The target is UPF0149 protein DKK76_01440, and the binder is a 64-residue minibinder.

Target sequence: MSKQISYSSLNNELKSSQIGVNASELHGLLTGIIAGGIQDKSWQVLLNDMLNNGQSLAGELSTSIEHVYEQIKEQLADDNFEFQLLLRDEGLFEQIDDMVDWINHFLLGLGLAQPQLMKVKGDVGEAIYDLRQIIQLGYDRDDDQEELAFAFEEILEYVRMTVILCYDEFTDHYSSKVLH

Starting binder: VEVVNEEELSEEFEKFMKEAQKLLERAKKLAENWDDDDDPSLRIRVYFLERRAVLILVIFIIRR

The predicted pose of the binder on its target:
Amino acid sequence: MSKQISYSSLNNELKSSQIGVNASELHGLLTGIIAGGIQDKSWQVLLNDMLNNGQSLAGELSTSIEHVYEQIKEQLADDNFEFQLLLRDEGLFEQIDDMVDWINHFLLGLGLAQPQLMKVKGDVGEAIYDLRQIIQLGYDRDDDQEELAFAFEEILEYVRMTVILCYDEFTDHYSSKVLH
Amino acid sequence: VEVVNEEELSEEFEKFMKEAQKLLERAKKLAENWDDDDDPSLRIRVYFLERRAVLILVIFIIRR
């Protein structure tokens, strides 16, 4: 039995339920809620408010989303840097577009969990500023694709590190595991 | 145009290299306190600073 939900499987369920986000956007939003420090079941209420006008999602989709939520928590559980964004496994341009959508929804989820997000200082504050700059960069399909692919991979790694940094900042997750 | 633009680009590149080097120096100082029985939060911050230094240069390349 697979514990990993693919982009295609999740995206098809979202479309079938007429939910107005794609799989990258959903994954980003959930990741932002988690990394922002929401650790109880209130994430489901927030998700329903954001995606379904406050109403509970269909049973099959709700089960799939709960599975995605648990996968994100598993990827963040240890300090081994295993967290991955959920993007289409397709061409470079599709992955760039998905990353931008992902970052936008990550910032939304983070802001739901942290109402004073824009006032956060230090490395987390710098990371959030950088993410907002990244989503404004844009690209041209005629750009040098080797250079664009390099930039994409480095930006992707930075986004991964920002998630892990935020999660530690807002939950003390890795610090508390050292024991006091 | 080309001569002036080349000198201006070199000066701007030097500015971004200096910023990236400051981040790497911060990472190095944190790593000097890195104890093997550890502090995962220190390791995370070292990696973050290293990645941010690379990001600054990547953004410069994309914009120019």

The structures and the outcomes here are all computed, not measured, so read every effect on binding as a model's prediction.

## Round 1: I44H and L55F

When I44H and L55F are introduced into the starting design, predicted binding to the target improves, and the pair becomes the new baseline. Both positions sit on the binder's helix 2. I44 packs on the target's F81, I164, L165 and Y174. H44 keeps F81 and I164, gives up the other two, and picks up D79 and D168, with a hydrogen bond to D168. F55 touches the same target residues as L55 did: D130, I134, I155 and Y158. A likely reason for the gain is that a polar histidine suits a spot beside two acids better than isoleucine does, but the two substitutions are not separated.

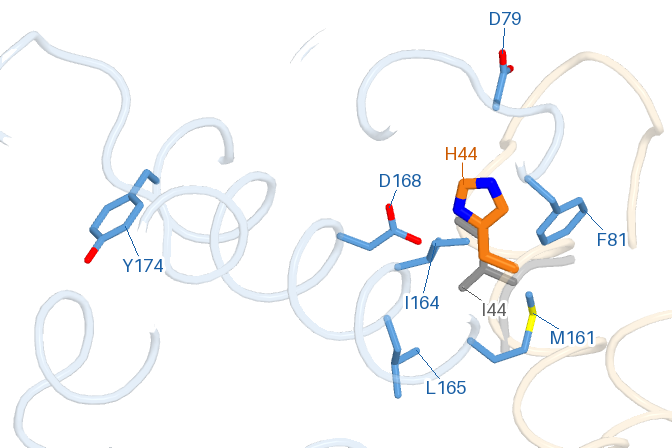
Close-up of I44H, with the old side chain in gray, the new one in orange and the target's residues, including D79, F81, I164 and D168, in blue. Throughout, dashed lines are the polar contacts of just the one model drawn; the description keeps to bonds found in a majority of the models.

## Round 2: P40R and F55L

So here's the deal with the variant carrying P40R and F55L: it is predicted to bind the target worse, and the baseline stays. P40, near the start of helix 2, packs on the target's D79. R40 does much more on paper, forming salt bridges with D79 and D168 and hydrogen bonds to the backbone of L76 and A77. L55 keeps all of F55's neighbors. Elsewhere, the binder's H44 no longer packs on D79, and R52 loses a hydrogen bond to Y158. The added contacts at position 40 don't explain the result, and either substitution could be responsible.

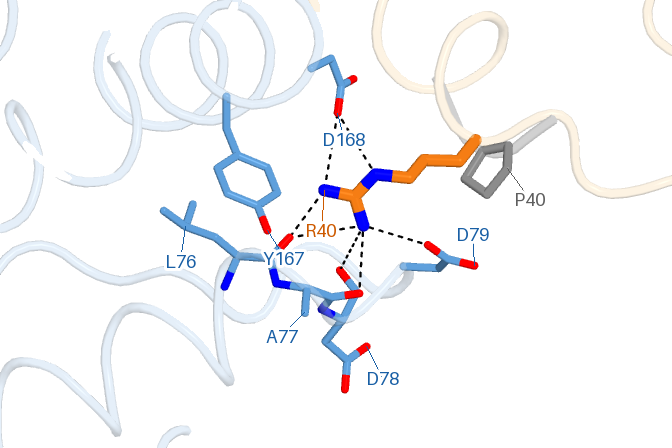
Close-up of P40R, with the target's L76, A77, D79 and D168 among the residues drawn.

## Round 3: L49K and R51P

This variant carries L49K and R51P, and its binding to the target is predicted to be far weaker than the baseline's, which carries on unchanged. In the baseline, L49 makes only slight contact with the target's D123. R51 does more: it forms a salt bridge with E154 and packs on E157, Y158 and M161. With both substitutions in place, the model finds no reliable placement for the binder, so there are no new contacts to read. Proline tends to disrupt a helix when placed in its middle, and P51 also lacks the charge to pair with E154, which probably accounts for part of the damage.

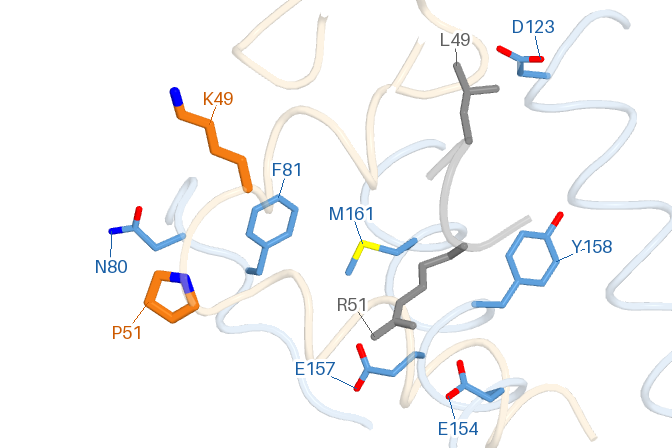
Close-up of R51P and L49K, laid onto the earlier design's pose, with the target's D123, E154, E157 and Y158 among the residues drawn.

## Round 4: R45I, F48Y, R51N and R52L

R45I, F48Y, R51N and R52L together weaken predicted binding to the target by a wide margin, so the baseline holds. Three of these positions are arginines facing target acids: R45 pairs with D123, R51 with E154, and R52 with both E126 and D130. The fourth, F48, packs among D123, A127, Y158, M161, T162 and L165. The model gives no dependable pose for the variant. Removing three positive charges from an acidic surface is a plausible cause, though the round can't say which loss matters most.

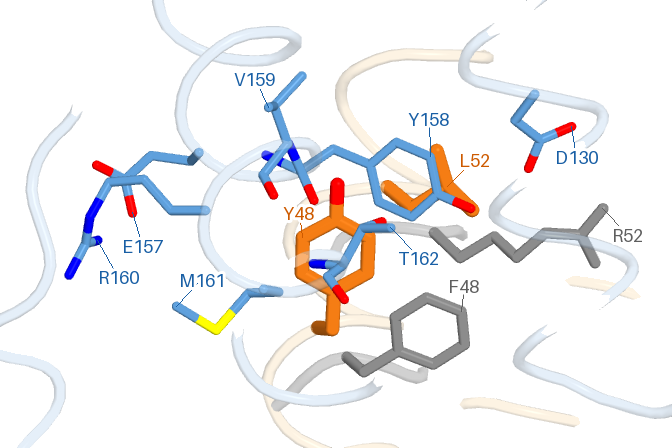
Close-up of F48Y and R52L, laid onto the earlier design's pose, with the target's D130, Y158, M161 and T162 among the residues drawn.

## Round 5: P40L and V54S

When P40L and V54S are introduced into the baseline, binding to the target is predicted to weaken, and neither is kept. L40 still packs on the target's D79, just as P40 does. At position 54, valine packs on E154, while the smaller serine hardly reaches it. Two contacts also vanish elsewhere on the binder: H44 with D79, and R63 with L137. Serine's small size may explain the thinner contact at E154, but the leucine could be just as much to blame for the overall result.

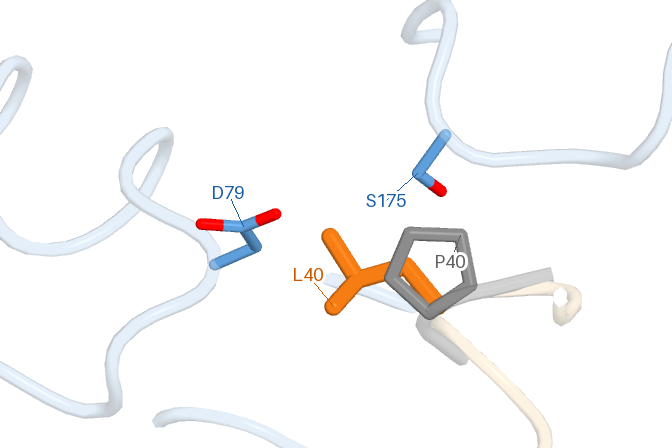
Close-up of P40L, with the target's D79 and S175 drawn.

## Round 6: R43H and H44T

The variant tested here combines R43H and H44T, and its predicted binding is weaker than that of the baseline, which remains in place. R43 hydrogen-bonds to the backbone of the target's D79 and packs on F81. H43 loses the hydrogen bond and only grazes F81. T44 holds on to F81, I164 and D168, including the hydrogen bond to D168, and adds L165, but it no longer touches D79. Both new side chains are smaller than the ones they replace, which fits the shared loss of D79.

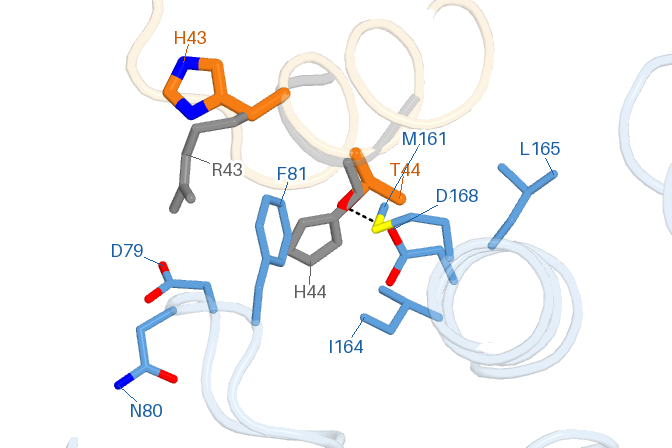
Close-up of H44T and R43H, with the target's D79, F81, I164 and D168 among the residues drawn.

## Round 7: P40K and R51L

So here's the deal with P40K plus R51L: the variant is predicted to bind the target worse, and the baseline stands. L51 packs on the same target residues as R51 (E157, Y158 and M161) but can't form the salt bridge with E154. K40 packs on D79, as proline does, with no salt bridge modeled. Nearby, R43 loses its hydrogen bond to the backbone of D79, while H44 swaps D79 for M161. The missing charge at position 51 is a reasonable suspect, since the packing there is otherwise intact.

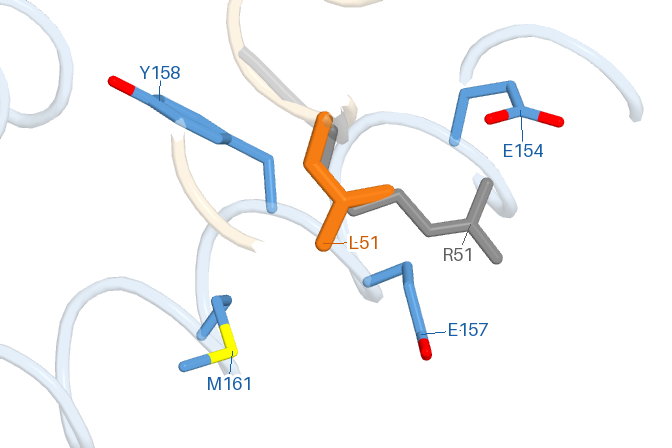
Close-up of R51L, with the target's E154, E157, Y158 and M161 drawn.

## Round 8: L49R and I59R

L49R and I59R in the binder weaken predicted binding to the target severely, and both are dropped. R49 gains a salt bridge with the target's D123, but the binder's R26 loses its own salt bridge with that same residue. I59 packs on L137, whereas R59 leaves L137 and only brushes D130 and Q133. F48 also lets go of M161, and R52 loses its hydrogen bond to Y158; a new contact between F13 and E147 does not make up for it. A charged side chain is a poor replacement for a greasy one at L137, which may be the larger problem.

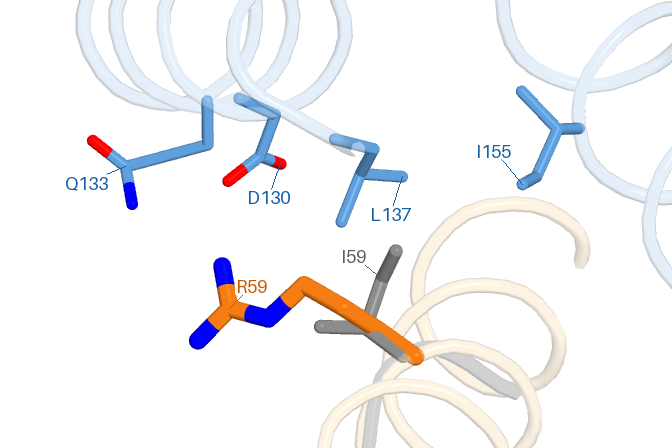
Close-up of I59R, with the target's D130, Q133, L137 and I155 drawn.

## Round 9: P40Y and R51K

With P40Y and R51K introduced into the baseline, binding to the target is predicted to be weaker, so nothing changes hands. Y40 packs on the target's D79, as proline did. K51 still packs on E157, Y158 and M161, but the salt bridge with E154 is gone, even though lysine carries the same charge as arginine. H44 again loses its packing on D79. Lysine's positive charge alone does not seem to be enough to hold E154 here, though the tyrosine may share the blame.

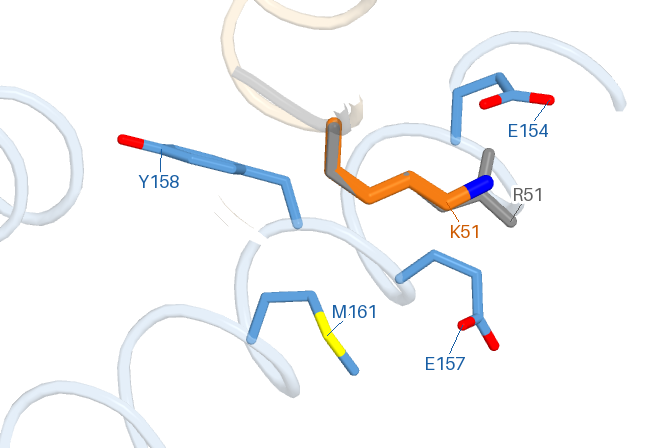
Close-up of R51K, with the target's E154, E157, Y158 and M161 drawn.

## Round 10: E14K, N33Q, S41P and F48W

This variant combines E14K, N33Q, S41P and F48W, and its predicted binding is stronger than that of the baseline, so it takes over as the new one. Positions 14 and 33, on helix 1, have no steady contact with the target before or after. P41 packs on Y174, where S41 packed on D168. W48 keeps every neighbor F48 had and adds a hydrogen bond to T162. H44 also gains a hydrogen bond to the backbone of D79. Tryptophan is large, aromatic and able to hydrogen-bond, which suits this mixed pocket, but the four substitutions came together and the credit can't be divided.

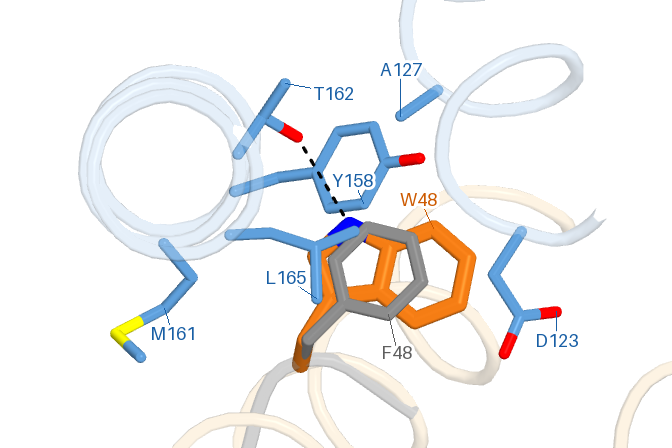
Close-up of F48W, with the target's D123, A127, Y158, M161, T162 and L165 drawn.

## Round 11: H44F, R51Y, F55Y and I59V

So here's the deal with H44F, R51Y, F55Y and I59V: together they are predicted to make the binder far worse, and the baseline stays. F44 keeps the target's F81 and I164 but loses D168, Y174 and both hydrogen bonds. Y51 packs well, even adding M161, yet has no salt bridge with E154. Y55 loses I155, and the smaller V59 scarcely meets L137. Phenylalanine can't replace histidine's polar contacts, which is one likely cost among several.

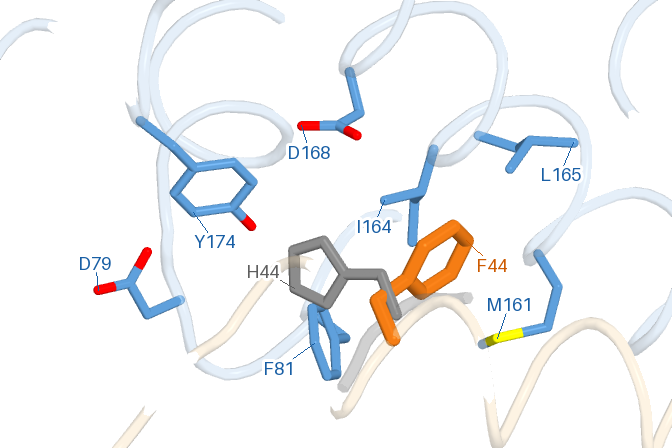
Close-up of H44F, with the target's D79, F81, I164, D168 and Y174 among the residues drawn.

## Round 12: P40D, R45D, L49E and V54L

P40D, R45D, L49E and V54L in the binder greatly weaken predicted binding to the target, and the baseline is untouched. Before the change, P40 packs on the target's D79 and Y174, R45 packs on D123 and L165 and forms a salt bridge with D123, L49 lightly touches D123, and V54 packs on E154. Afterward, the model offers no trustworthy pose. Three new acids facing an already acidic surface should repel it, which is the simplest explanation.

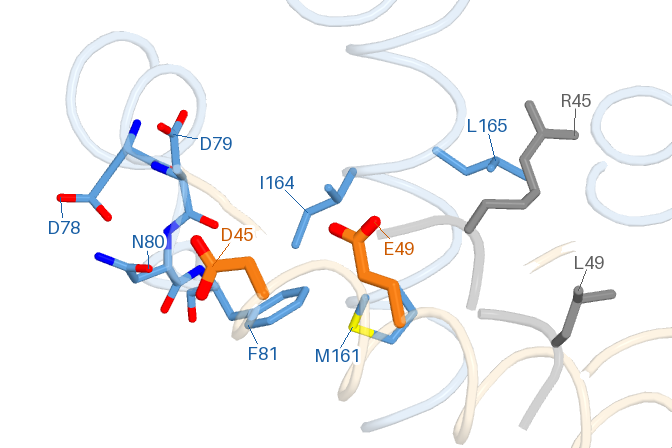
Close-up of R45D and L49E, laid onto the earlier design's pose, with the target's D79, F81, I164 and L165 among the residues drawn.

## Round 13: L9K and V54I

When L9K and V54I are introduced into the baseline, predicted binding to the target is left essentially unchanged, and the baseline is kept. Position 9, on helix 1, has no steady contact with the target with either side chain. I54 packs on the target's E154 just as V54 does. Valine and isoleucine are both greasy and similar in shape, so a near-tie is unsurprising.

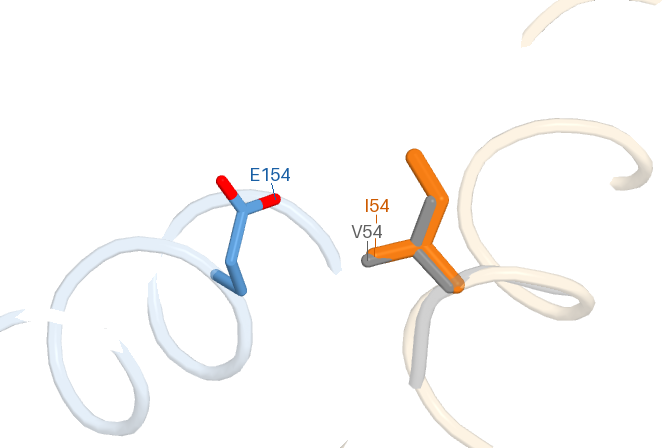
Close-up of V54I, with the target's E154 drawn.

## Round 14: H44Y and I62F

The variant here carries H44Y and I62F, and its binding is predicted to be far weaker than the baseline's, so it is set aside. Y44 packs on the target's D79, F81, I164 and Y174 and hydrogen-bonds to the backbone of D78. What it loses is D168, both the packing and the hydrogen bond, along with the hydrogen bond to the backbone of D79. F62 keeps A151 and adds L148. R45 no longer packs on D123. The loss of D168 may matter, but the contacts don't fully explain so large a drop.

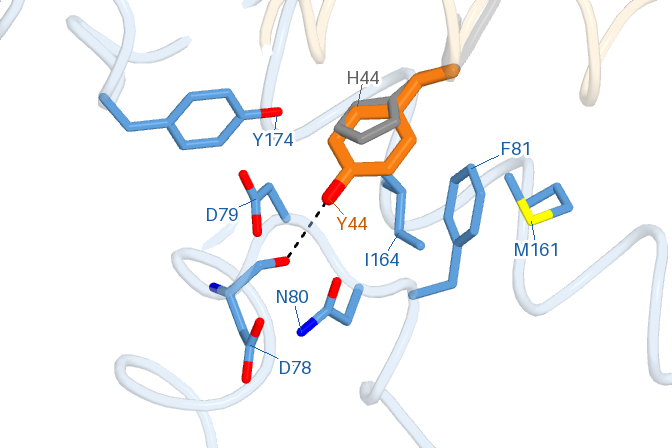
Close-up of H44Y, with the target's D78, D79, F81, I164 and Y174 among the residues drawn.

## Round 15: P40A, R45E, Y47F and F55L

So here's the deal with P40A, R45E, Y47F and F55L: the variant is predicted to bind the target worse, and the baseline remains. E45 puts a negative charge near the target's D123, where R45 had a salt bridge. A40 keeps Y174 but loses D79. F47 and L55 hold the same neighbors as the residues they replace. R43 and H44 both lose their hydrogen bonds to the backbone of D79, while W48 gains one to Y158. Repulsion between E45 and D123 is the clearest likely cost.

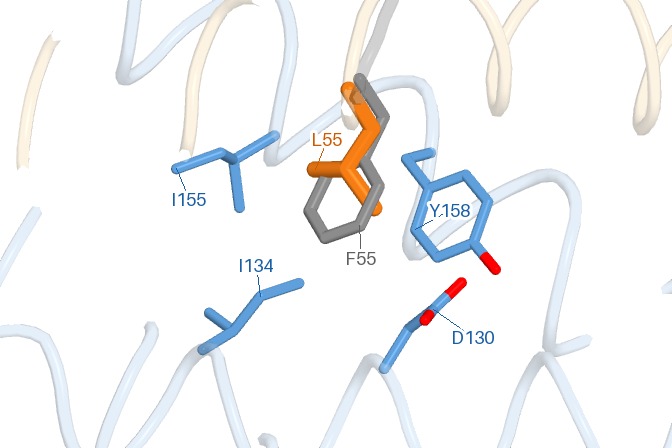
Close-up of F55L, with the target's D130, I134, I155 and Y158 drawn.

## Round 16: R26D and P41S

R26D and P41S in the binder weaken predicted binding to the target, and the baseline holds. R26, on helix 1, forms a salt bridge with the target's D123; D26 makes no steady contact at all. S41 keeps Y174 and adds D168, yet H44 loses its hydrogen bond to the backbone of D79. Swapping a positive charge for a negative one near D123 is a likely reason, though the serine can't be ruled out.

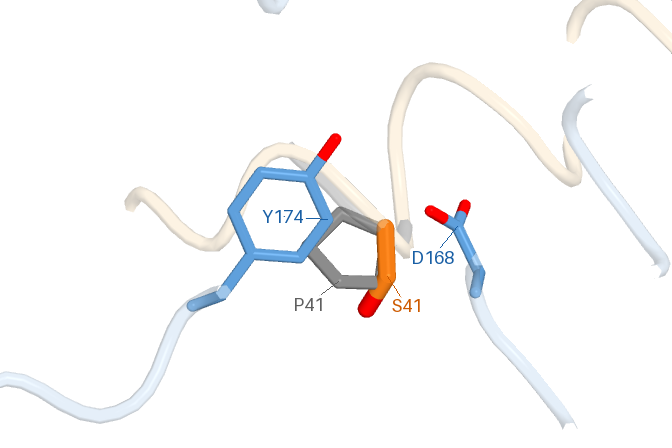
Close-up of P41S, with the target's D168 and Y174 drawn.

## Round 17: R45K and W48L

With R45K and W48L introduced into the baseline, binding to the target is predicted to weaken, and neither is carried forward. K45 keeps the salt bridge with the target's D123 but no longer packs on D123 or L165. L48 still packs on Y158, M161, T162 and L165, but loses D123, A127 and the hydrogen bond to T162. Both new side chains cover less of the surface, leucine because it is much smaller than tryptophan, and that probably contributes.

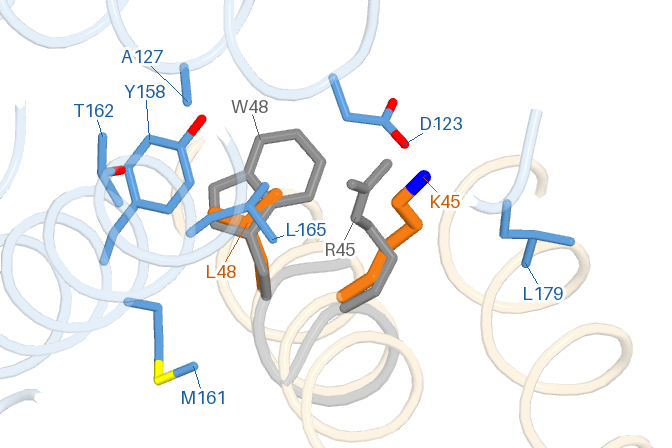
Close-up of W48L and R45K, with the target's D123, A127, Y158, T162 and L165 among the residues drawn.

## The final design

The best design overall is the one from round 10, which carries I44H and L55F along with E14K, N33Q, S41P and F48W.

Final binder: VEVVNEEELSEEFKKFMKEAQKLLERAKKLAEQWDDDDDPPLRHRVYWLERRAVFILVIFIIRR

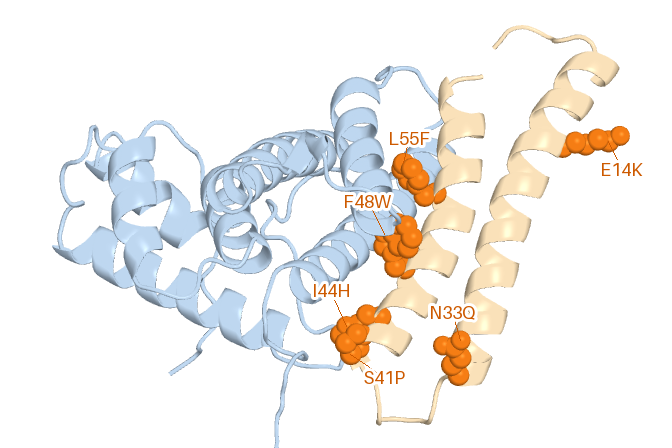
The whole final complex, with the target in pale blue, the binder in pale orange and the side chains that differ from the start as orange spheres.

## What this target wants from a binder

The predictions favor a helix 2 that meets the target's acids with arginines. R45 faces D123, R51 faces E154, and R52 faces E126 and D130, while R26 on helix 1 also reaches D123. Every replacement tried at these positions came in a weaker variant, including lysine at 45 and 51, though always alongside other substitutions. Acids at these positions are best avoided.

Position 44 favors a side chain that is both polar and able to pack. Histidine reaches D79 and D168 as well as F81 and I164; threonine, phenylalanine and tyrosine all appeared in weaker variants. Next door, R43 is worth keeping for its hydrogen bond to the backbone of D79.

Position 48 favors a large aromatic, with tryptophan in the best design and leucine in a weaker one. Positions 55, 59 and 62 face a greasier patch around I134, L137, A151 and I155, and favor hydrophobic side chains; arginine at 59 came with a large loss. At 54, valine and isoleucine look interchangeable.

Two cautions remain. Proline at 40 outlasted six alternatives, even one that added salt bridges, so more contacts don't guarantee a better prediction. And charged residues at 49 appeared only in variants that did far worse, so leucine is the safer choice there. Since no substitution was tested alone, these are leanings, not isolated effects.